# Nanobody variants against an ArnR1-like winged helix-turn-helix protein

This site posed the problem of covering hydrophobic side chains without stranding the charges around them. It lies on an ArnR1-like winged helix-turn-helix domain-containing protein from Nitrososphaerota, where a largely helical surface mixes phenylalanine, isoleucine and leucine with acidic and basic residues.

Target sequence: MLTITQQRRPFQVSKYRSKMAIIADILEVLIDYGSDGALISAISRRANLSHYAVLDECQRLGDAGMVISMKNKKNHIFRINEKGIQFFFELQRFLAIVQTMNLRY

Starting nanobody (VHH): QLQLVESGGGLVQAGGSLRLSCTASGSIDSSGWFRQGPGKEREFVAYIRWDGSTTYYADSVKGRFTISRDNAKNTLYLQMNSLKSEDTAVYYCAANSLSDPERLAVWGKGTRVTVSS

Backbone model:
Amino acid sequence: MLTITQQRRPFQVSKYRSKMAIIADILEVLIDYGSDGALISAISRRANLSHYAVLDECQRLGDAGMVISMKNKKNHIFRINEKGIQFFFELQRFLAIVQTMNLRY
Amino acid sequence: QLQLVESGGGLVQAGGSLRLSCTASGSIDSSGWFRQGPGKEREFVAYIRWDGSTTYYADSVKGRFTISRDNAKNTLYLQMNSLKSEDTAVYYCAANSLSDPERLAVWGKGTRVTVSS
């Protein structure tokens, strides 16, 4: 049985997120799947995004060199790479700074 | 509010080993080590998932470095073996706060590692 300290906090994402928050959520899902990568459907469910939105954003991340698209017979999966992991932590730091500056939220 | 403090850096001869520690002021979620060499951009070194189940390493350090964590101590480690001059850098830890619902990340101030030949 997993202890409460070993479980991830629930994925409680806002329905109306900024583009940067959406990207951070996608990258976090991909990090959790690690080298196995994640199916579009898994990303869609965990990040609360449509399949089209996941595909669009993951393609943009791929173009930026942050994720790798992998296809086999039936599956289209995305896997985060080193650049993407670094970007995720830099982005989360930026969002933290923005949070401390934005007293309305 | 979460604060991270790296330690364990220093001068070491090529081929040697060094263990870095990153002590957090509170519980940490997924975490990683990054480094910035002289005149270079900061680069990813290693990542470990919050439960320790998944690790990721930059190709340049695979087989030589090992990331680990001790959640009871809120501490992240980087064991660096077979060090090379190319490993000379300031090493930073980064982590998300486990208690922060926004999943915000904090970075340490860094610890310097110098590898001499």

All structures and binding effects here were predicted by modeling, and experiments might show otherwise. Numbering runs sequentially along each chain and does not follow an antibody scheme.

In the starting model of the 117-residue binder, Phe34, Tyr47, Ala94 and Trp107 gathered around target Phe89, while Arg42, Arg49 and Arg103 paired with acidic target residues. Each trial placed one mutation in the template, meaning the best design up to that point.

## Trial 1: W50L

W50L left predicted affinity about as it was. Binder Trp50 had rested against target Gln6, Gln7 and Arg8, whereas the smaller leucine met target Leu2. The indole's contacts near the target's N-terminus therefore appeared replaceable. The starting design remained the template.

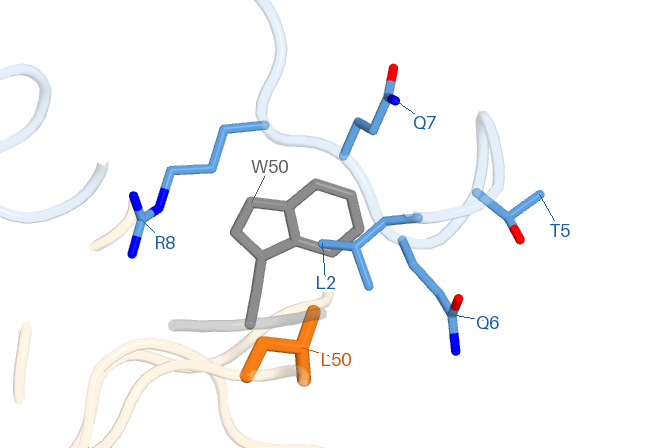
W50L near target Leu2, Gln6, Gln7 and Arg8, with the old side chain gray, the new one orange and target residues blue. The close-ups each come from a single predicted structure, whose polar contacts are dashed; the text goes by what most predictions agree on, which may be fewer bonds.

## Trial 2: S30R

The S30R binder was predicted to bind more strongly than the template. Binder Ser30 had only grazed target Phe89. Arginine formed salt bridges with target Glu28 and Asp32 and packed against Glu28 and Phe88. Its long aliphatic stem and positive tip plausibly suited this pair of carboxylates beside an aromatic ring.

Elsewhere, binder Trp50 lost its packing with target Gln7, and binder Arg103 lost a backbone hydrogen bond to target Gln92. S30R was carried forward.

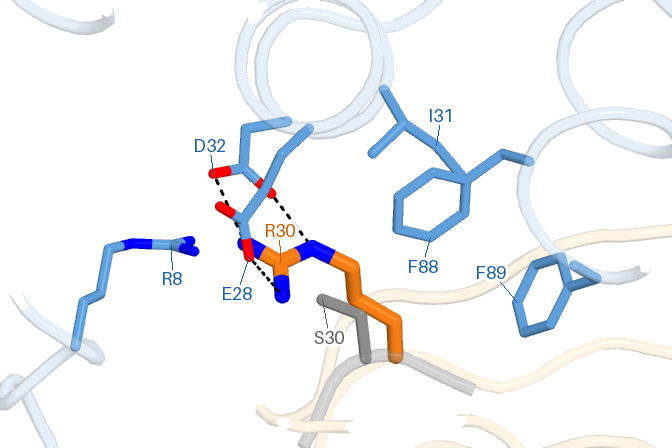
S30R with target Glu28, Asp32, Phe88 and Phe89.

## Trial 3: S31G

The S31G mutation seemed to do little to modelled binding. Serine and glycine at binder position 31 both made only glancing contact with target Phe89, suggesting that the hydroxyl contributed little. Binder Tyr56 also stopped packing against target Ser35. The template kept Ser31.

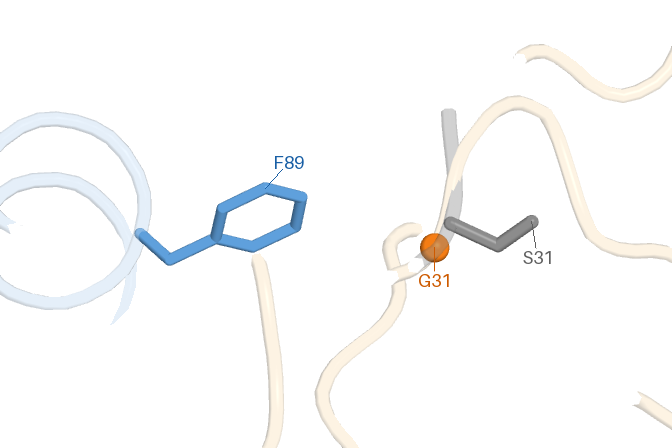
S31G beside target Phe89.

## Trial 4: L104I

Modeling suggested that the binder retained its affinity upon L104I. Binder Leu104 had lain against target Leu95, Ala96 and Gln99, while isoleucine, which branches closer to the backbone, kept only Ala96. This stretch of helix apparently tolerated a narrower hydrophobic contact. Leu104 stayed.

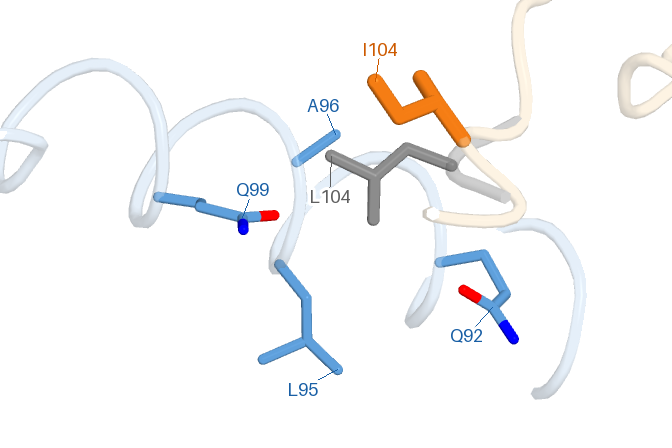
L104I with target Gln92, Leu95, Ala96 and Gln99.

## Trial 5: E102L

E102L was likely a wash for predicted binding. Binder Glu102 had skimmed target Arg9, Gln92 and Gln99, and leucine settled against Gln99. With no salt bridge to lose and only a polar neighbor to pack against, the exchange probably had little at stake. It was not adopted.

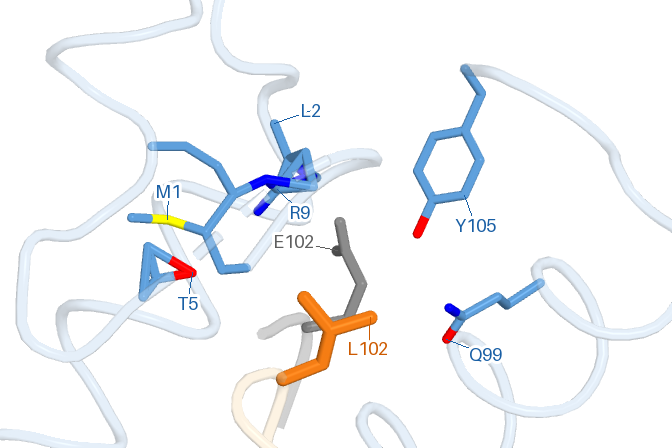
E102L with target residues including Arg9 and Gln99.

## Trial 6: R30I

R30I, when placed in the template, shifted predicted binding sharply for the worse. Binder Arg30 had formed salt bridges with target Glu28 and Asp32, which a short, branched hydrocarbon cannot do. The variant could not be placed reliably on the target, so its contacts were unknown; a loss of reach and of any polar tip was one possible cause. Arg30 was retained.

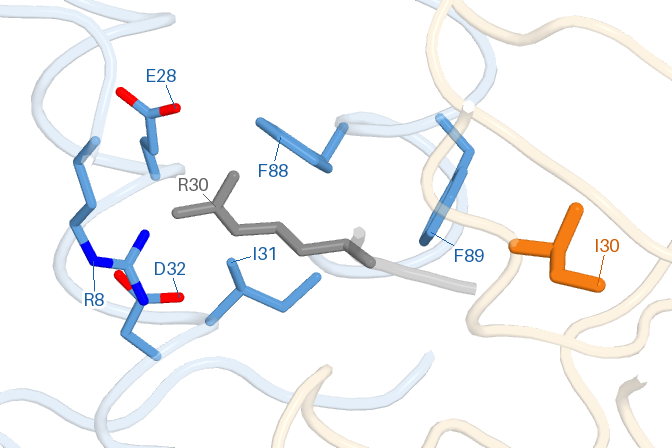
R30I overlaid on the earlier design's pose, with target Glu28, Asp32 and Phe88.

## Trial 7: R30P

R30P greatly weakened predicted affinity. Proline lacks the length and charge with which binder Arg30 had engaged target Glu28, Asp32 and Phe88, and its ring restricts the backbone. Either effect could have mattered, but modeling gave no dependable arrangement of the complex to inspect. The template was unchanged.

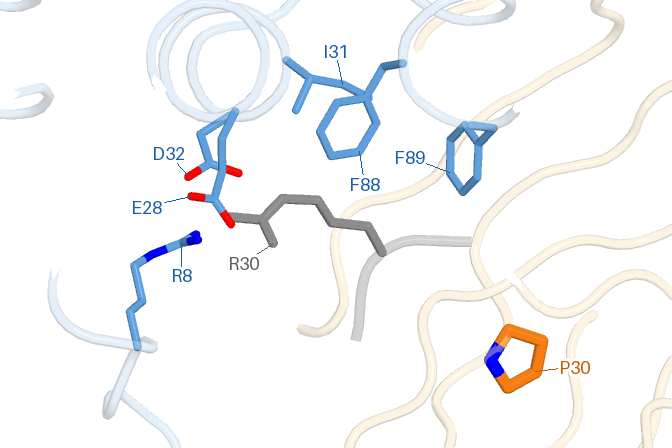
R30P overlaid on the earlier design's pose, with target Glu28, Asp32 and Phe88.

## Trial 8: Y56S

The Y56S binder was computed to bind about as strongly as the template. Binder Tyr56 had covered target Gly34, Ser35 and Ile85 and hydrogen-bonded to the backbone of Ile80. Serine merely brushed Ile85, while binder Arg49 gained packing against target Asp32. That gain may have compensated, or the ring may have mattered less than its contacts implied. Tyr56 was kept.

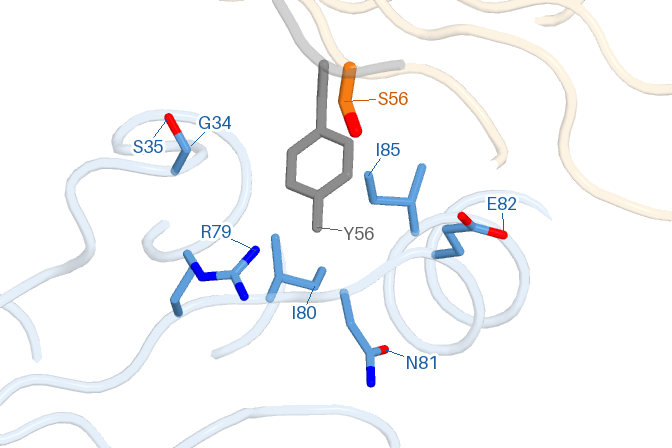
Y56S with target Gly34, Ser35, Ile80 and Ile85.

## Trial 9: R49Q

The R49Q mutation appeared to make little difference to predicted binding. Although binder Arg49 had formed a salt bridge with target Asp32 in the starting model, it scarcely reached that residue in this template. Glutamine lay loosely by target Ile31 and Asp32, and binder Tyr56 lost its packing with target Ser35. The charge was perhaps dispensable because binder Arg30 already paired with Asp32. The mutation was set aside.

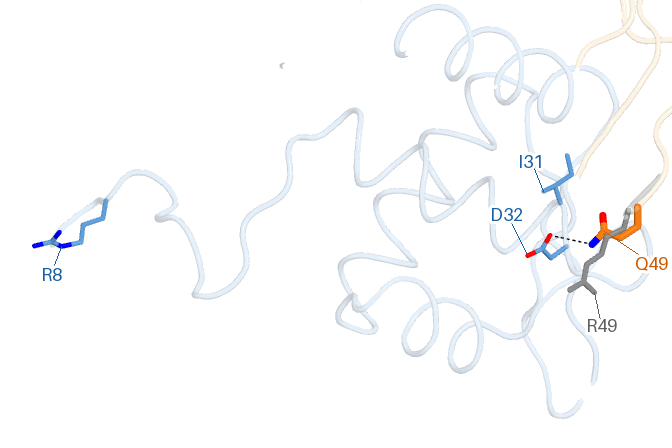
R49Q with target Arg8, Ile31 and Asp32.

## Trial 10: T54Q

Modeling indicated that affinity held steady upon T54Q. Binder Thr54 had hydrogen-bonded to the backbone of target Asp32, whereas glutamine made only faint contacts along target Tyr33 to Asp36. The hydrogen bond thus seemed to be worth little, as is common where water can substitute. The template kept Thr54.

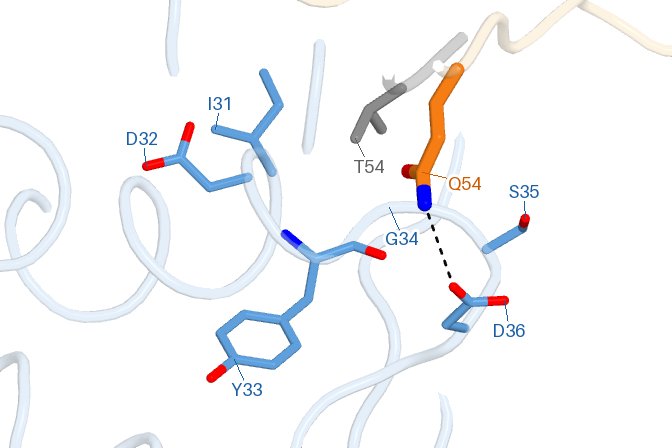
T54Q beside the target segment from Ile31 to Asp36.

## Trial 11: A94R

A94R was predicted to be a large setback. The methyl group of binder Ala94 had sat against target Phe89, which also contacted several aromatic binder residues. Arginine probably brought too much bulk, along with a charge, into that hydrophobic cluster, although no trustworthy pose emerged to confirm this. Ala94 stayed.

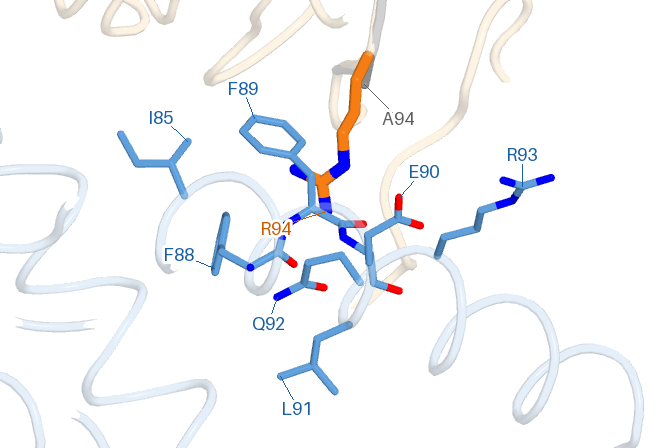
A94R overlaid on the earlier design's pose, with target Phe89 and its helical neighbors.

## Trial 12: R30K

R30K, when placed in the template, left computed binding about where it was. Lysine at binder position 30 preserved the salt bridges to target Glu28 and Asp32 and the packing against Glu28 and Phe88, and it also met Ile31 and Phe89. One long, flexible cation could apparently stand in for the other. Arg30 remained in the template.

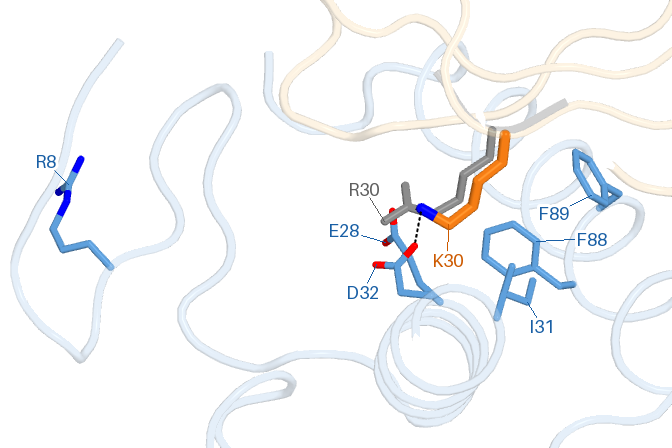
R30K with target Glu28, Ile31, Asp32, Phe88 and Phe89.

## Trial 13: A94T

A94T weakened predicted affinity. Threonine at binder position 94 packed against target Phe89 just as alanine had, so the contacts alone did not explain the loss. Taken with A94R, the result suggested a tight space that disfavored added size or polarity. The mutation was dropped.

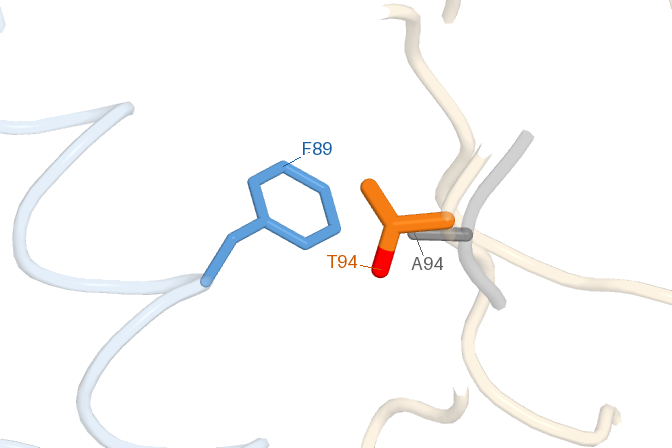
A94T beside target Phe89.

## Trial 14: P101S

The P101S binder was expected to bind about as well as the template. Binder Pro101 had lightly touched target Arg9, and serine found no consistent partner. Binder Tyr56 also lost its packing with target Gly34. Neither those contacts nor the rigidity of proline seemed important here, and the template stayed as it was.

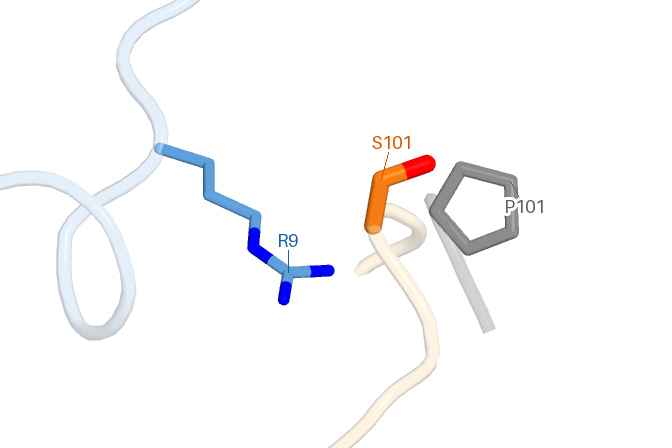
P101S with target Arg9.

## Trial 15: T54I

The T54I mutation seemed to help modelled binding. Binder position 54 exchanged its hydrogen bond to the backbone of target Asp32 for packing against Asp32 and Gly34, while binder Tyr56 ceased to pack against target Ser35. Isoleucine keeps threonine's branched shape and adds nonpolar surface. Since the loosely placed glutamine had changed little, close packing was the likelier source of the gain than removal of the hydroxyl. T54I joined S30R in the template.

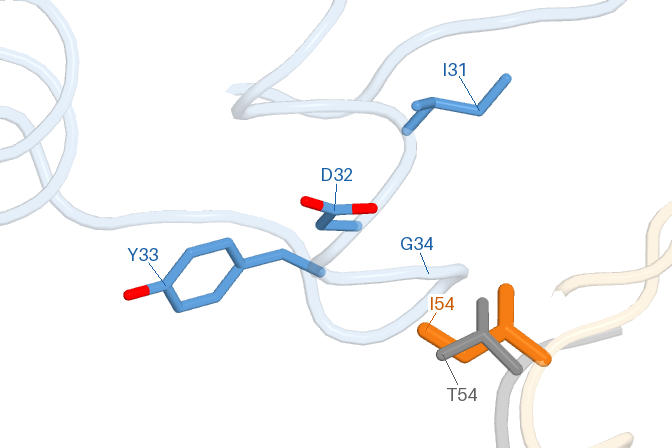
T54I with target Ile31, Asp32, Tyr33 and Gly34.

## Trial 16: T55I

Modeling suggested that the binder gained affinity upon T55I. Neither threonine nor isoleucine at binder position 55 made persistent contact with the target, leaving the gain unexplained by contacts. An indirect effect on the neighboring binder residues Ile54 and Tyr56 was conceivable. T55I was carried forward.

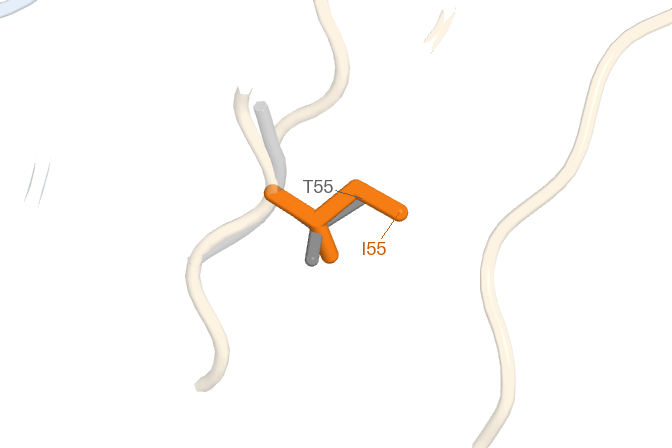
T55I with the old binder overlaid on the new pose and no target residue near enough to draw.

## Trial 17: R30Y

R30Y was likely neutral for predicted binding. Tyrosine at binder position 30 gave up the salt bridges to target Glu28 and Asp32, but it packed against Glu28, Phe88 and Phe89 and hydrogen-bonded to Gln92. Binder Arg103 regained its backbone hydrogen bond to target Gln92, while binder Trp107 lost its bond to the backbone of target Phe89.

Positive charge was therefore apparently optional. Arginine, lysine and tyrosine share a long reach ending in a polar group, a combination that serine, isoleucine and proline lack. The template kept Arg30.

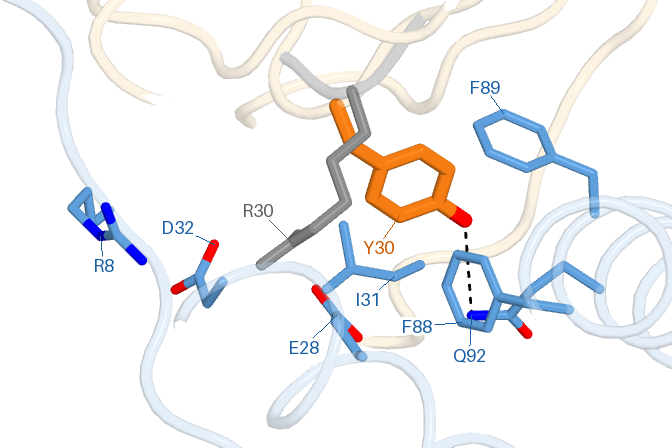
R30Y with target Glu28, Asp32, Phe88, Phe89 and Gln92.

## S30R/T54I/T55I

The best design overall carried S30R/T54I/T55I. It ranked far above the starting design in predicted binding, and its interface was modelled with moderate confidence.

Final sequence: QLQLVESGGGLVQAGGSLRLSCTASGSIDRSGWFRQGPGKEREFVAYIRWDGSIIYYADSVKGRFTISRDNAKNTLYLQMNSLKSEDTAVYYCAANSLSDPERLAVWGKGTRVTVSS

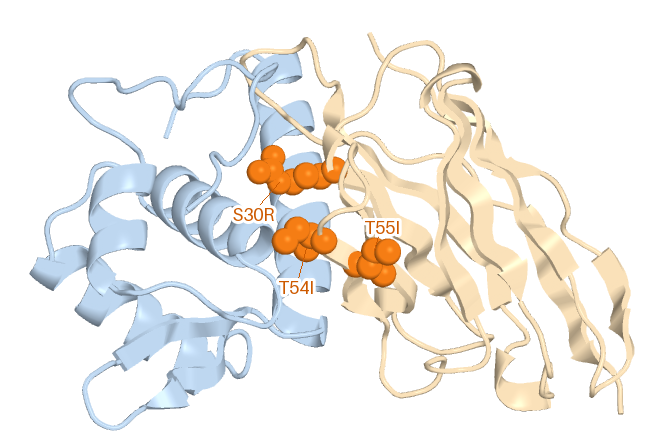
The whole final complex, with the target pale blue, the binder pale orange and the S30R/T54I/T55I side chains as orange spheres.

## What the predictions favored

The modelled interface centered on target Phe89, surrounded by binder Phe34, Tyr47, Ala94 and Trp107, with binder Phe44 against target Glu82 and Ile85. Binder Arg42 and Arg103 added salt bridges to target Glu90 and Glu28, respectively. Of these binder residues only Ala94 was varied, so the roles of the others rested on contacts alone. Binder positions 31, 49, 50, 56, 101, 102 and 104 each tolerated the one substitution tried.

At binder position 30, the predictions favored a long side chain with a polar tip that could reach target Glu28 and Phe88, with arginine, lysine and tyrosine about equal. They favored isoleucine at binder position 54, against target Asp32 and Gly34, and at position 55, for reasons that remained unclear. They argued strongly against isoleucine or proline at position 30, and against replacing the small Ala94 beside target Phe89 with threonine or, above all, arginine.